# Side-chain swaps in a minibinder against a zinc ribbon protein

A phenylalanine in a cysteine-bearing loop marks this site on the target, a zinc ribbon domain-containing protein from Actinomycetes. Much of the remaining site is charged.

Target sequence: MAERGRSYRYVGPIELKAAVRPGDGGRRIGSAADFDGWITEQSAAELAEPFTFVVGMGGVLRLAPRRSEHVACAGGDMVRSAGEISFMREADRWTVSEVSNQSTGYCPDVTSRAEVARALDAAELQRPSGFTHEVVFRRCPDCQERNIVREDDFVCVFCGSDLPAAWNVDPTT

Starting minibinder, 63 residues: MSRRERERNEKIMRRLRKKIEEQEEEIAEYMESAGGDDPDDPRIYSLLYMVLRYIRRLEELRR

This is the structural model for those sequences.
Amino acid sequence: MAERGRSYRYVGPIELKAAVRPGDGGRRIGSAADFDGWITEQSAAELAEPFTFVVGMGGVLRLAPRRSEHVACAGGDMVRSAGEISFMREADRWTVSEVSNQSTGYCPDVTSRAEVARALDAAELQRPSGFTHEVVFRRCPDCQERNIVREDDFVCVFCGSDLPAAWNVDPTT
Amino acid sequence: MSRRERERNEKIMRRLRKKIEEQEEEIAEYMESAGGDDPDDPRIYSLLYMVLRYIRRLEELRR
Repeated sequence: MAERGRSYRYVGPIELKAAVRPGDGGRRIGSAADFDGWITEQSAAELAEPFTFVVGMGGVLRLAPRRSEHVACAGGDMVRSAGEISFMREADRWTVSEVSNQSTGYCPDVTSRAEVARALDAAELQRPSGFTHEVVFRRCPDCQERNIVREDDFVCVFCGSDLPAAWNVDPTT
Repeated sequence: MSRRERERNEKIMRRLRKKIEEQEEEIAEYMESAGGDDPDDPRIYSLLYMVLRYIRRLEELRR
């Protein structure tokens, strides 16, 4: 039985979730063979840009083109993590060159890096030890607006109140 | 409105303007990609969503 990390529900614009259709989900990558099949379908132009990723509730990586919203990539479901990912070929193998938790639709905490690491290891991808670009998400308890914290400035950009030290975007998980 | 309240609002507005500039840079970078010129692109909507929230708040504070 796989260990459970925190789940993240969609917290972005509702109309983007409502637009998700059957078949919109990202490609499931649960093994090296899955990745090898998927990567051969991608053009050089696509590989030069980041891809949208989620880690589904089953712990499996899903990949979609950059223009895909994270909620579409997830098929409308909750996720273990979400962000952007880039690949490069080094000699005879594919490696993850950049990976982030940049998803305003799901606002995953930086601690979700463990779920991403497990999903990438299942695909046998060489990877950084964690996110190469970390995004810190907080919900302001006073005005309820979601914030991206930069430069350790834990102050709500909308109302000036202090933001909490721990992730608090979705109170249900 | 007190001097301290005015100064607080000015700090909030300064932060909002900085966030708008950052989001404008992200939008510009995306528009240079192959996927950025479709008017129905849902990614464009999501990128603009936060800018609209920042602008609305700026307008509230300027009244």

Every structure and every effect on binding described here is computed rather than measured.

At the start, the binder's Ile12, Leu16, Tyr54 and Arg57 gather around target Val157 and Phe158. The beginning of its second helix lies against the target loop from Arg66 to Glu69. Each step makes one or more swaps in the template, meaning the best binder so far, and is judged against it.

## Step 1: arginine 43 to lysine

In which direction does this swap push predicted binding?

Result: Nowhere; it stays about level, and the template is kept. Early in the second helix, lysine preserves arginine's salt bridge to target Glu84 and its packing against Arg67. It loses a hydrogen bond to the backbone of target Arg66, which appears dispensable.

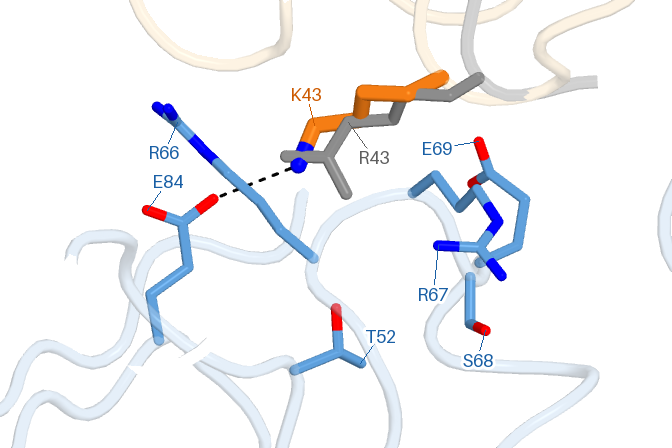
Arginine 43 to lysine, with the old side chain gray, the new one orange and target residues, including Arg66, Arg67 and Glu84, blue. These views use one predicted model apiece and draw its polar contacts as dashes; only those that persist from model to model count as bonds in the text.

## Step 2: tyrosine 49 to leucine

Does this swap tighten or loosen the modelled complex?

Result: It loosens the complex greatly and is discarded. Tyr49, on the second helix, rests against target Pro13. The variant cannot be placed reliably, but aromatic rings stack well on proline, and the shorter leucine may be unable to reproduce that fit.

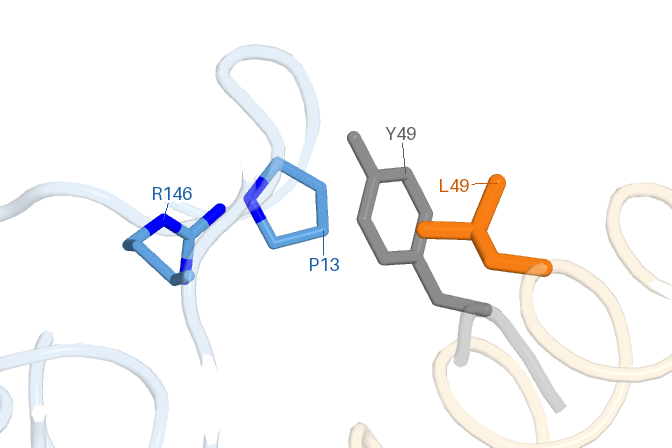
Tyrosine 49 to leucine, overlaid on the earlier pose, with target Pro13 and Arg146.

## Step 3: arginine 43 to glutamate, tyrosine 45 to asparagine, tyrosine 49 to glutamate, methionine 50 to lysine

How is this variant predicted to fare compared with the template?

Result: It fares far worse and is dropped. No dependable pose emerges. Glutamate at 43 would face the like charge of target Glu84, and replacing both tyrosines removes the rings covering target Pro13 and Leu16. Binder Met50 has no steady contact to lose. Any of these swaps could contribute.

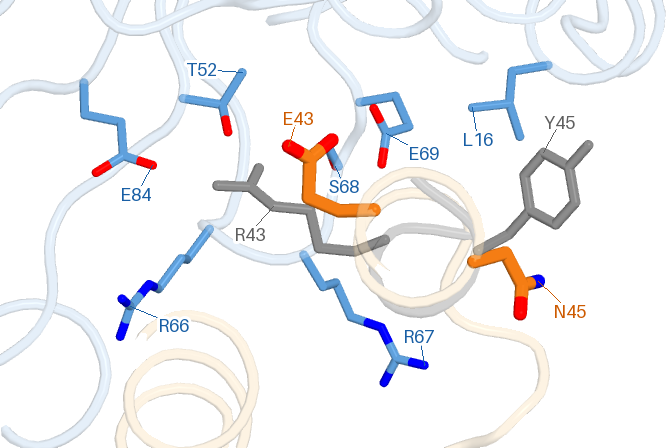
Arginine 43 to glutamate and tyrosine 45 to asparagine, overlaid on the earlier pose, with target Leu16, Arg67 and Glu84.

## Step 4: glutamate 22 to tyrosine, aspartate 38 to glutamate, arginine 43 to methionine, arginine 53 to alanine

Which way do these swaps push predicted binding?

Result: Sharply downward, so the template stands. The original residues form salt bridges with target Arg150, Arg67, Glu84 and Glu145, respectively. Only the loop swap at 38 keeps its charge, so lost pairing is a plausible cause, though the variant's position is too uncertain to confirm it.

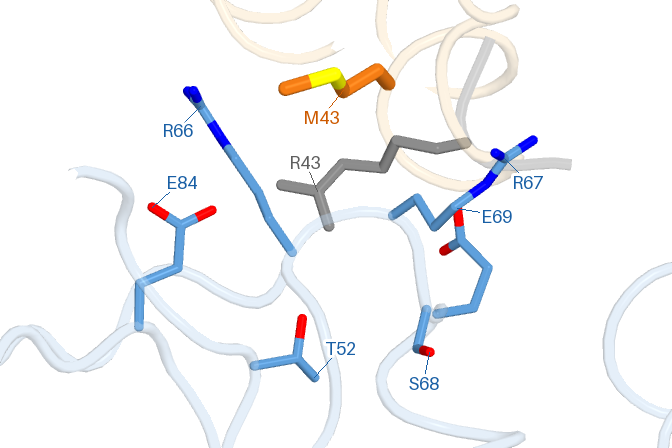
Arginine 43 to methionine, overlaid on the earlier pose, with target Arg66, Arg67 and Glu84.

## Step 5: proline 42 to histidine, tyrosine 45 to histidine, tyrosine 49 to tryptophan, arginine 53 to tyrosine

In the model, do these swaps tighten or loosen the complex?

Result: They loosen it greatly, and none is kept. In the template, this stretch of the second helix meets target Glu69, Leu16, Pro13 and Glu145. The variant finds no convincing position. Its new rings may fit poorly, and tyrosine cannot replace the salt bridge to target Glu145.

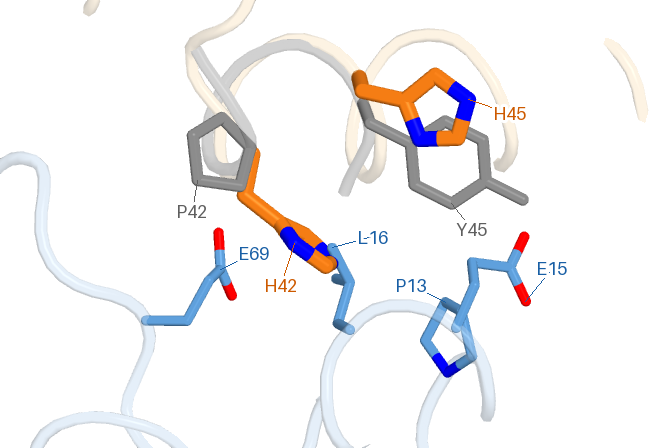
Proline 42 to histidine and tyrosine 45 to histidine, overlaid on the earlier pose, with target Pro13, Glu15, Leu16 and Glu69.

## Step 6: aspartate 41 to asparagine

How does this variant compare with the template in predicted binding?

Result: It fares far worse, so aspartate stays. This loop residue only grazes target Arg67, and the variant has no trustworthy pose, so contacts do not explain the drop. Aspartate just before a helix often stabilizes its first turn, which is one possible role here.

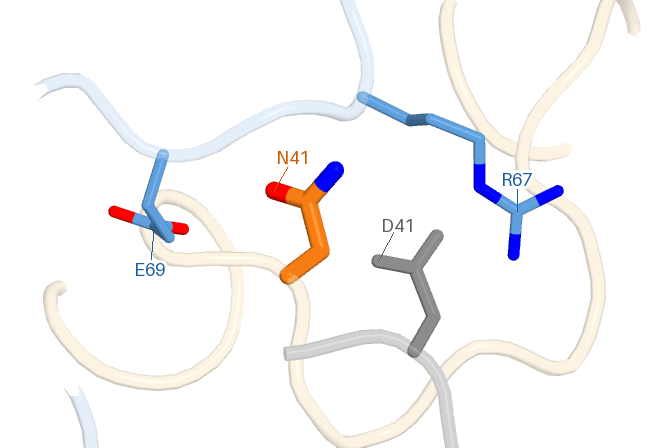
Aspartate 41 to asparagine, overlaid on the earlier pose, with target Arg67 and Glu69.

## Step 7: tyrosine 45 to isoleucine

In which direction does this swap move computed binding?

Result: Upward, and the variant becomes the template. Tyrosine lies against target Pro13 and Leu16 and hydrogen-bonds to Glu15, whereas isoleucine keeps only the Leu16 contact. Binder Ser46 gains packing against target Glu69, while binder Arg43 loses its backbone hydrogen bond to that residue and binder Glu22 stops packing against target Arg150. The smaller hydrophobic side chain may let the second helix settle more favorably.

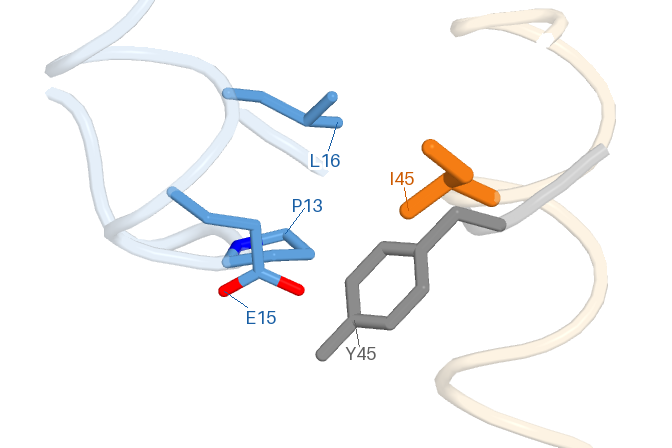
Tyrosine 45 to isoleucine, with target Pro13, Glu15 and Leu16.

## Step 8: arginine 43 to lysine

With Ile45 in the binder, does this swap tighten or loosen the modelled complex?

Result: Neither; it is about unchanged, and the template keeps arginine. Lysine holds on to target Arg67 and the Arg66 backbone but gives up the Thr52 hydrogen bond and the Glu84 salt bridge. Even that bridge seems not to be essential.

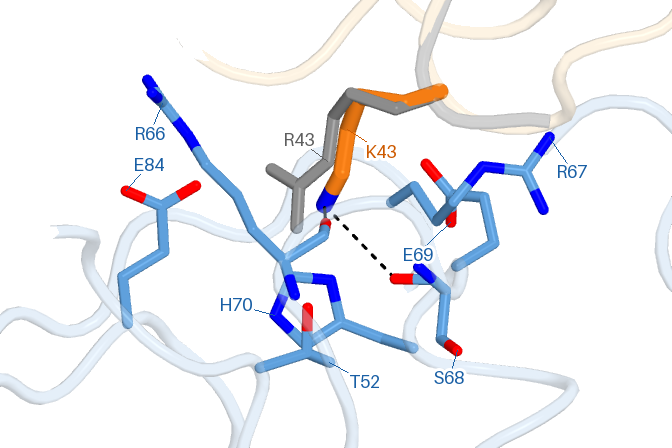
Arginine 43 to lysine, with target Thr52, Arg66, Arg67 and Glu84.

## Step 9: lysine 19 to alanine, glycine 36 to serine, arginine 43 to lysine, methionine 50 to glutamate

How is this variant expected to fare beside the template?

Result: It fares better, and all four swaps enter the template. Where methionine only brushes the target, Glu50 packs against target Thr104 and forms a salt bridge with Arg146. Binder Arg53 gains a hydrogen bond to that arginine's backbone, and Lys43 pairs with target Glu84 and bonds backbone to backbone with Arg67.

On the first helix, Ala19 gives up lysine's contacts with target Ile148 and Val157. Loop position 36 has no steady partner either way. The new salt bridge is an appealing explanation, but no swap can take the credit alone.

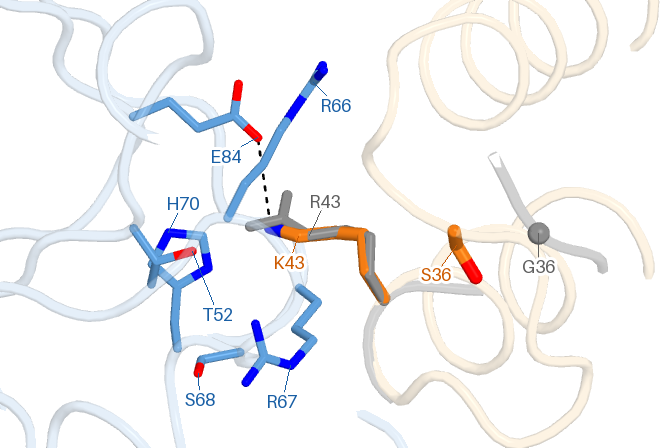
Arginine 43 to lysine and glycine 36 to serine, with target Arg66, Arg67 and Glu84.

## Step 10: proline 42 to alanine, isoleucine 45 to valine, serine 46 to lysine, arginine 53 to threonine

Where do these swaps push predicted binding?

Result: Steeply downward, and they are dropped. In the template, Ser46 hydrogen-bonds to target Glu69, Ile45 touches target Leu16, and Arg53 reaches target Glu145, Arg146 and Phe158; Pro42 makes only glancing contact. Lysine may be too long despite its suitable charge, and valine and threonine too short, but no reliable pose is available to check.

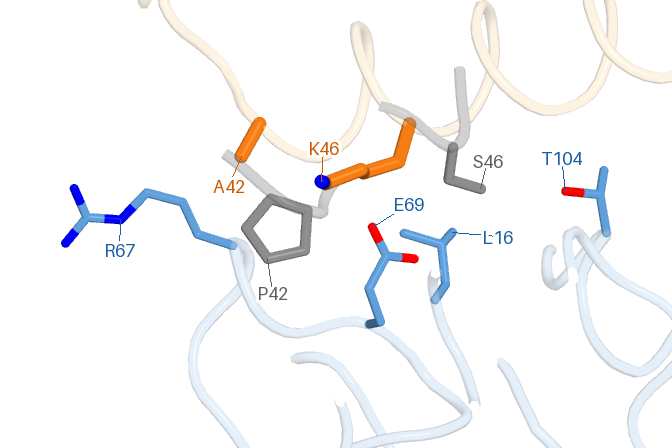
Serine 46 to lysine and proline 42 to alanine, with target Leu16, Arg67, Glu69 and Thr104.

## Step 11: lysine 11 to alanine, alanine 34 to isoleucine, lysine 43 to arginine, glutamate 50 to glutamine

Is the computed complex tighter or looser with these swaps?

Result: Neither; it is much the same, and the template stays. Binder positions 11 and 34 have little or no contact. Gln50 still rests on target Thr104 but loses the Arg146 salt bridge, while Arg43 hydrogen-bonds to target Thr52 and the backbone of Arg66 and Ser68. Either that bridge matters little or the other swaps offset its loss.

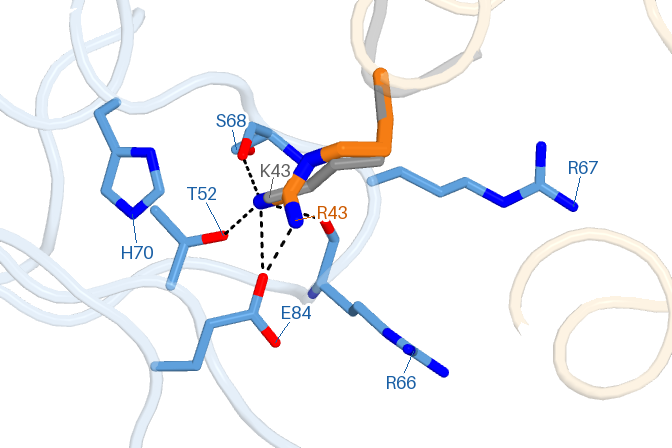
Lysine 43 to arginine, with target Thr52, Arg66, Ser68 and Glu84.

## Step 12: arginine 15 to tryptophan, leucine 16 to tryptophan, glutamate 26 to serine, proline 42 to tryptophan

How does this variant fare in the predictions, relative to the template?

Result: Far worse, and it is set aside. The swaps remove binder Arg15's salt bridge to target Asp153, binder Leu16's fit against target Val157 and binder Glu26's hydrogen bond to target Gln102. The bulky tryptophans may also crowd the interface, although the model cannot place this variant with confidence.

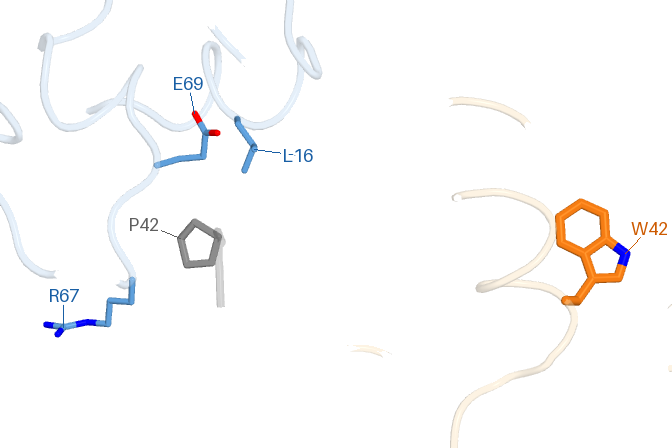
Proline 42 to tryptophan, overlaid on the earlier pose, with target Leu16, Arg67 and Glu69.

## Step 13: leucine 16 to serine, lysine 18 to glutamate, lysine 43 to aspartate, isoleucine 45 to valine

In which direction do these swaps send expected binding?

Result: Far downward, leaving the template in place. Binder Lys18 and Lys43 pair with target Glu151 and Glu84, so acids there probably turn attraction into repulsion. Serine and valine also offer less hydrophobic surface to target Val157 and Leu16. The variant has no settled pose, and these effects cannot be separated.

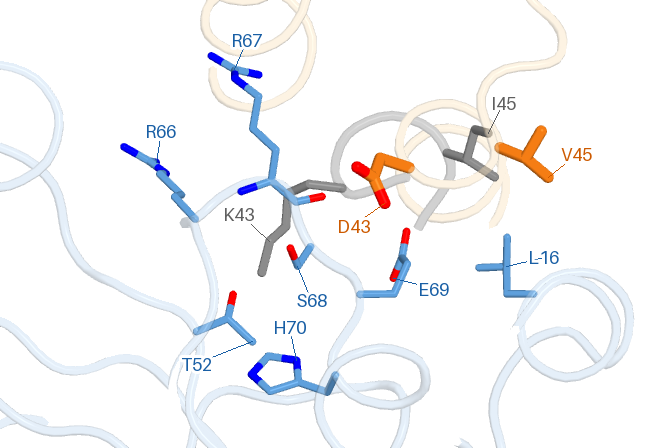
Lysine 43 to aspartate and isoleucine 45 to valine, with target Leu16, Arg66, Arg67 and Glu69.

## Step 14: glutamate 26 to arginine

In the model, does this swap tighten or loosen the complex?

Result: Neither to any clear degree, so glutamate stays. On the first helix, a hydrogen bond to target Gln102 gives way to packing against it. That partner is uncharged, which may explain why either charge is tolerated.

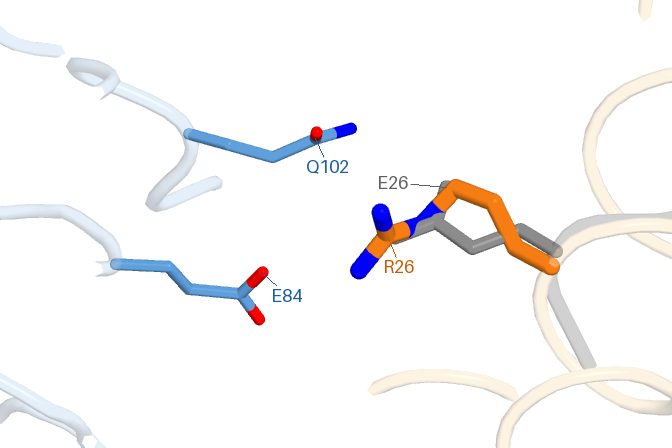
Glutamate 26 to arginine, with target Glu84 and Gln102.

## Step 15: glutamate 22 to aspartate

How is this variant predicted to do next to the template?

Result: About equally, and it is not adopted. The shorter acid keeps the salt bridge from the first helix to target Arg150. It also avoids the nearby negative charge of target Glu151, with no evident benefit.

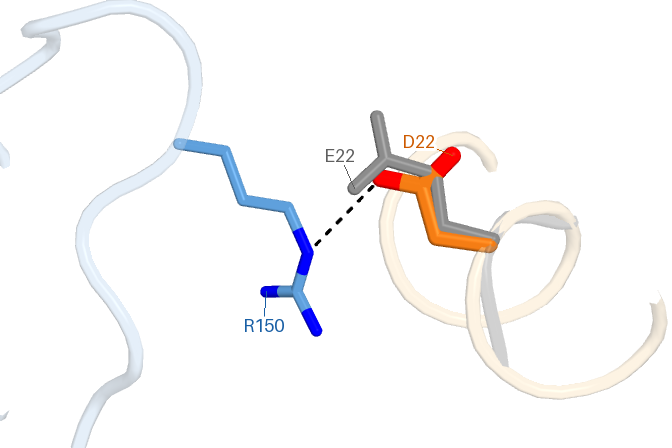
Glutamate 22 to aspartate, with target Arg150.

## Step 16: arginine 3 to proline, glutamate 7 to alanine, glutamate 22 to phenylalanine, serine 33 to glycine

Which way does computed binding move with these swaps?

Result: Strongly downward, and none is retained. Phenylalanine cannot form the salt bridge to target Arg150, and glycine lacks the hydroxyl of Ser33, a loop residue that hydrogen-bonds to target Glu49 and Arg66. Binder positions 3 and 7 have no lasting contacts, though proline could disturb the first helix. Without a credible pose, these remain inferences.

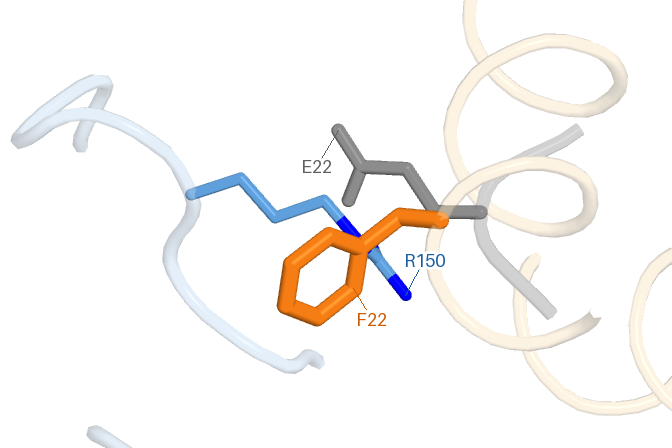
Glutamate 22 to phenylalanine, overlaid on the earlier pose, with target Arg150.

## Step 17: arginine 15 to leucine, lysine 18 to phenylalanine, isoleucine 45 to leucine, tyrosine 54 to leucine

Do these swaps tighten or loosen the predicted complex?

Result: They loosen it greatly and are discarded. Binder Leu15 and Phe18 merely lie against target Asp153 and Glu151, where salt bridges stood. Leu45 loses target Leu16, and Leu54 keeps target Phe158 but loses Val157 and Arg150. Binder Ile12 also slips off target Phe158 and Cys159. New salt bridges from binder Arg8 and Lys11 apparently fail to compensate.

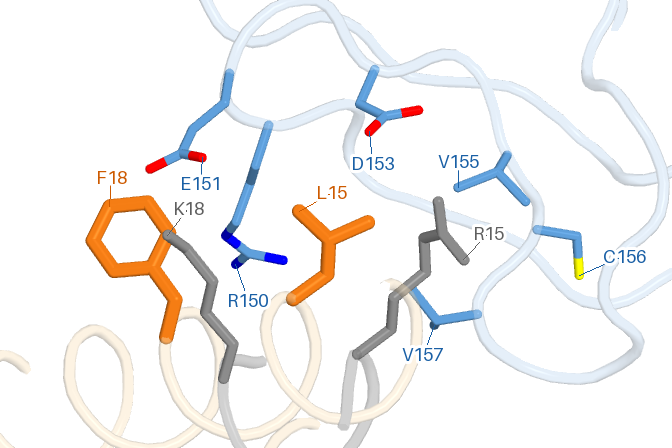
Arginine 15 to leucine and lysine 18 to phenylalanine, with target Arg150, Glu151, Asp153 and Val157.

## What does this target want from a binder?

The best design comes from step 9 and is predicted to bind far better than the start. It carries lysine 19 to alanine, glycine 36 to serine, arginine 43 to lysine, tyrosine 45 to isoleucine and methionine 50 to glutamate.

Final sequence: MSRRERERNEKIMRRLRKAIEEQEEEIAEYMESAGSDDPDDPKIISLLYEVLRYIRRLEELRR

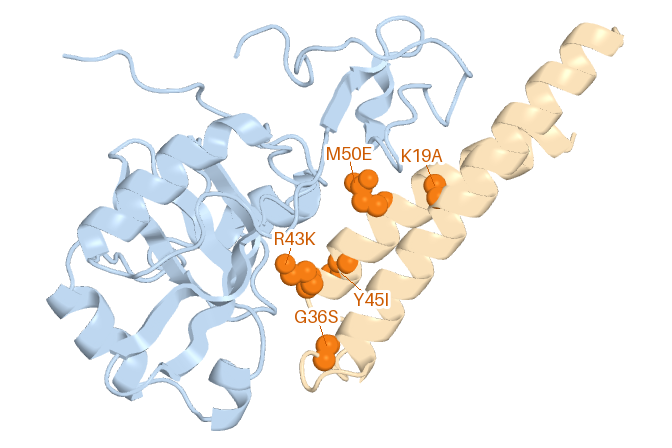
The final complex, with the target pale blue, the binder pale orange and side chains that differ from the start as orange spheres.

The predictions favor a binder that covers two hydrophobic patches. Binder Ile12, Leu16, Tyr54 and Arg57 surround target Val157 and Phe158, while binder Ile45 and Tyr49 meet target Leu16 and Pro13. Single swaps give the clearest preferences: isoleucine over tyrosine at 45, tyrosine over leucine at 49, and aspartate over asparagine at 41.

Around those patches, the favored design matches the target's charges, with positive side chains at 15, 18, 43 and 53 and acids at 22 and 50. There is room for lysine or arginine at 43, either acid at 22, either charge at 26, and possibly glutamine at 50.

The predictions disfavor combinations that put an acid at 43, replace salt-bridging residues with hydrophobic ones, or add bulk at 42 and 46. Those swaps come only in groups, so each individual warning is less certain.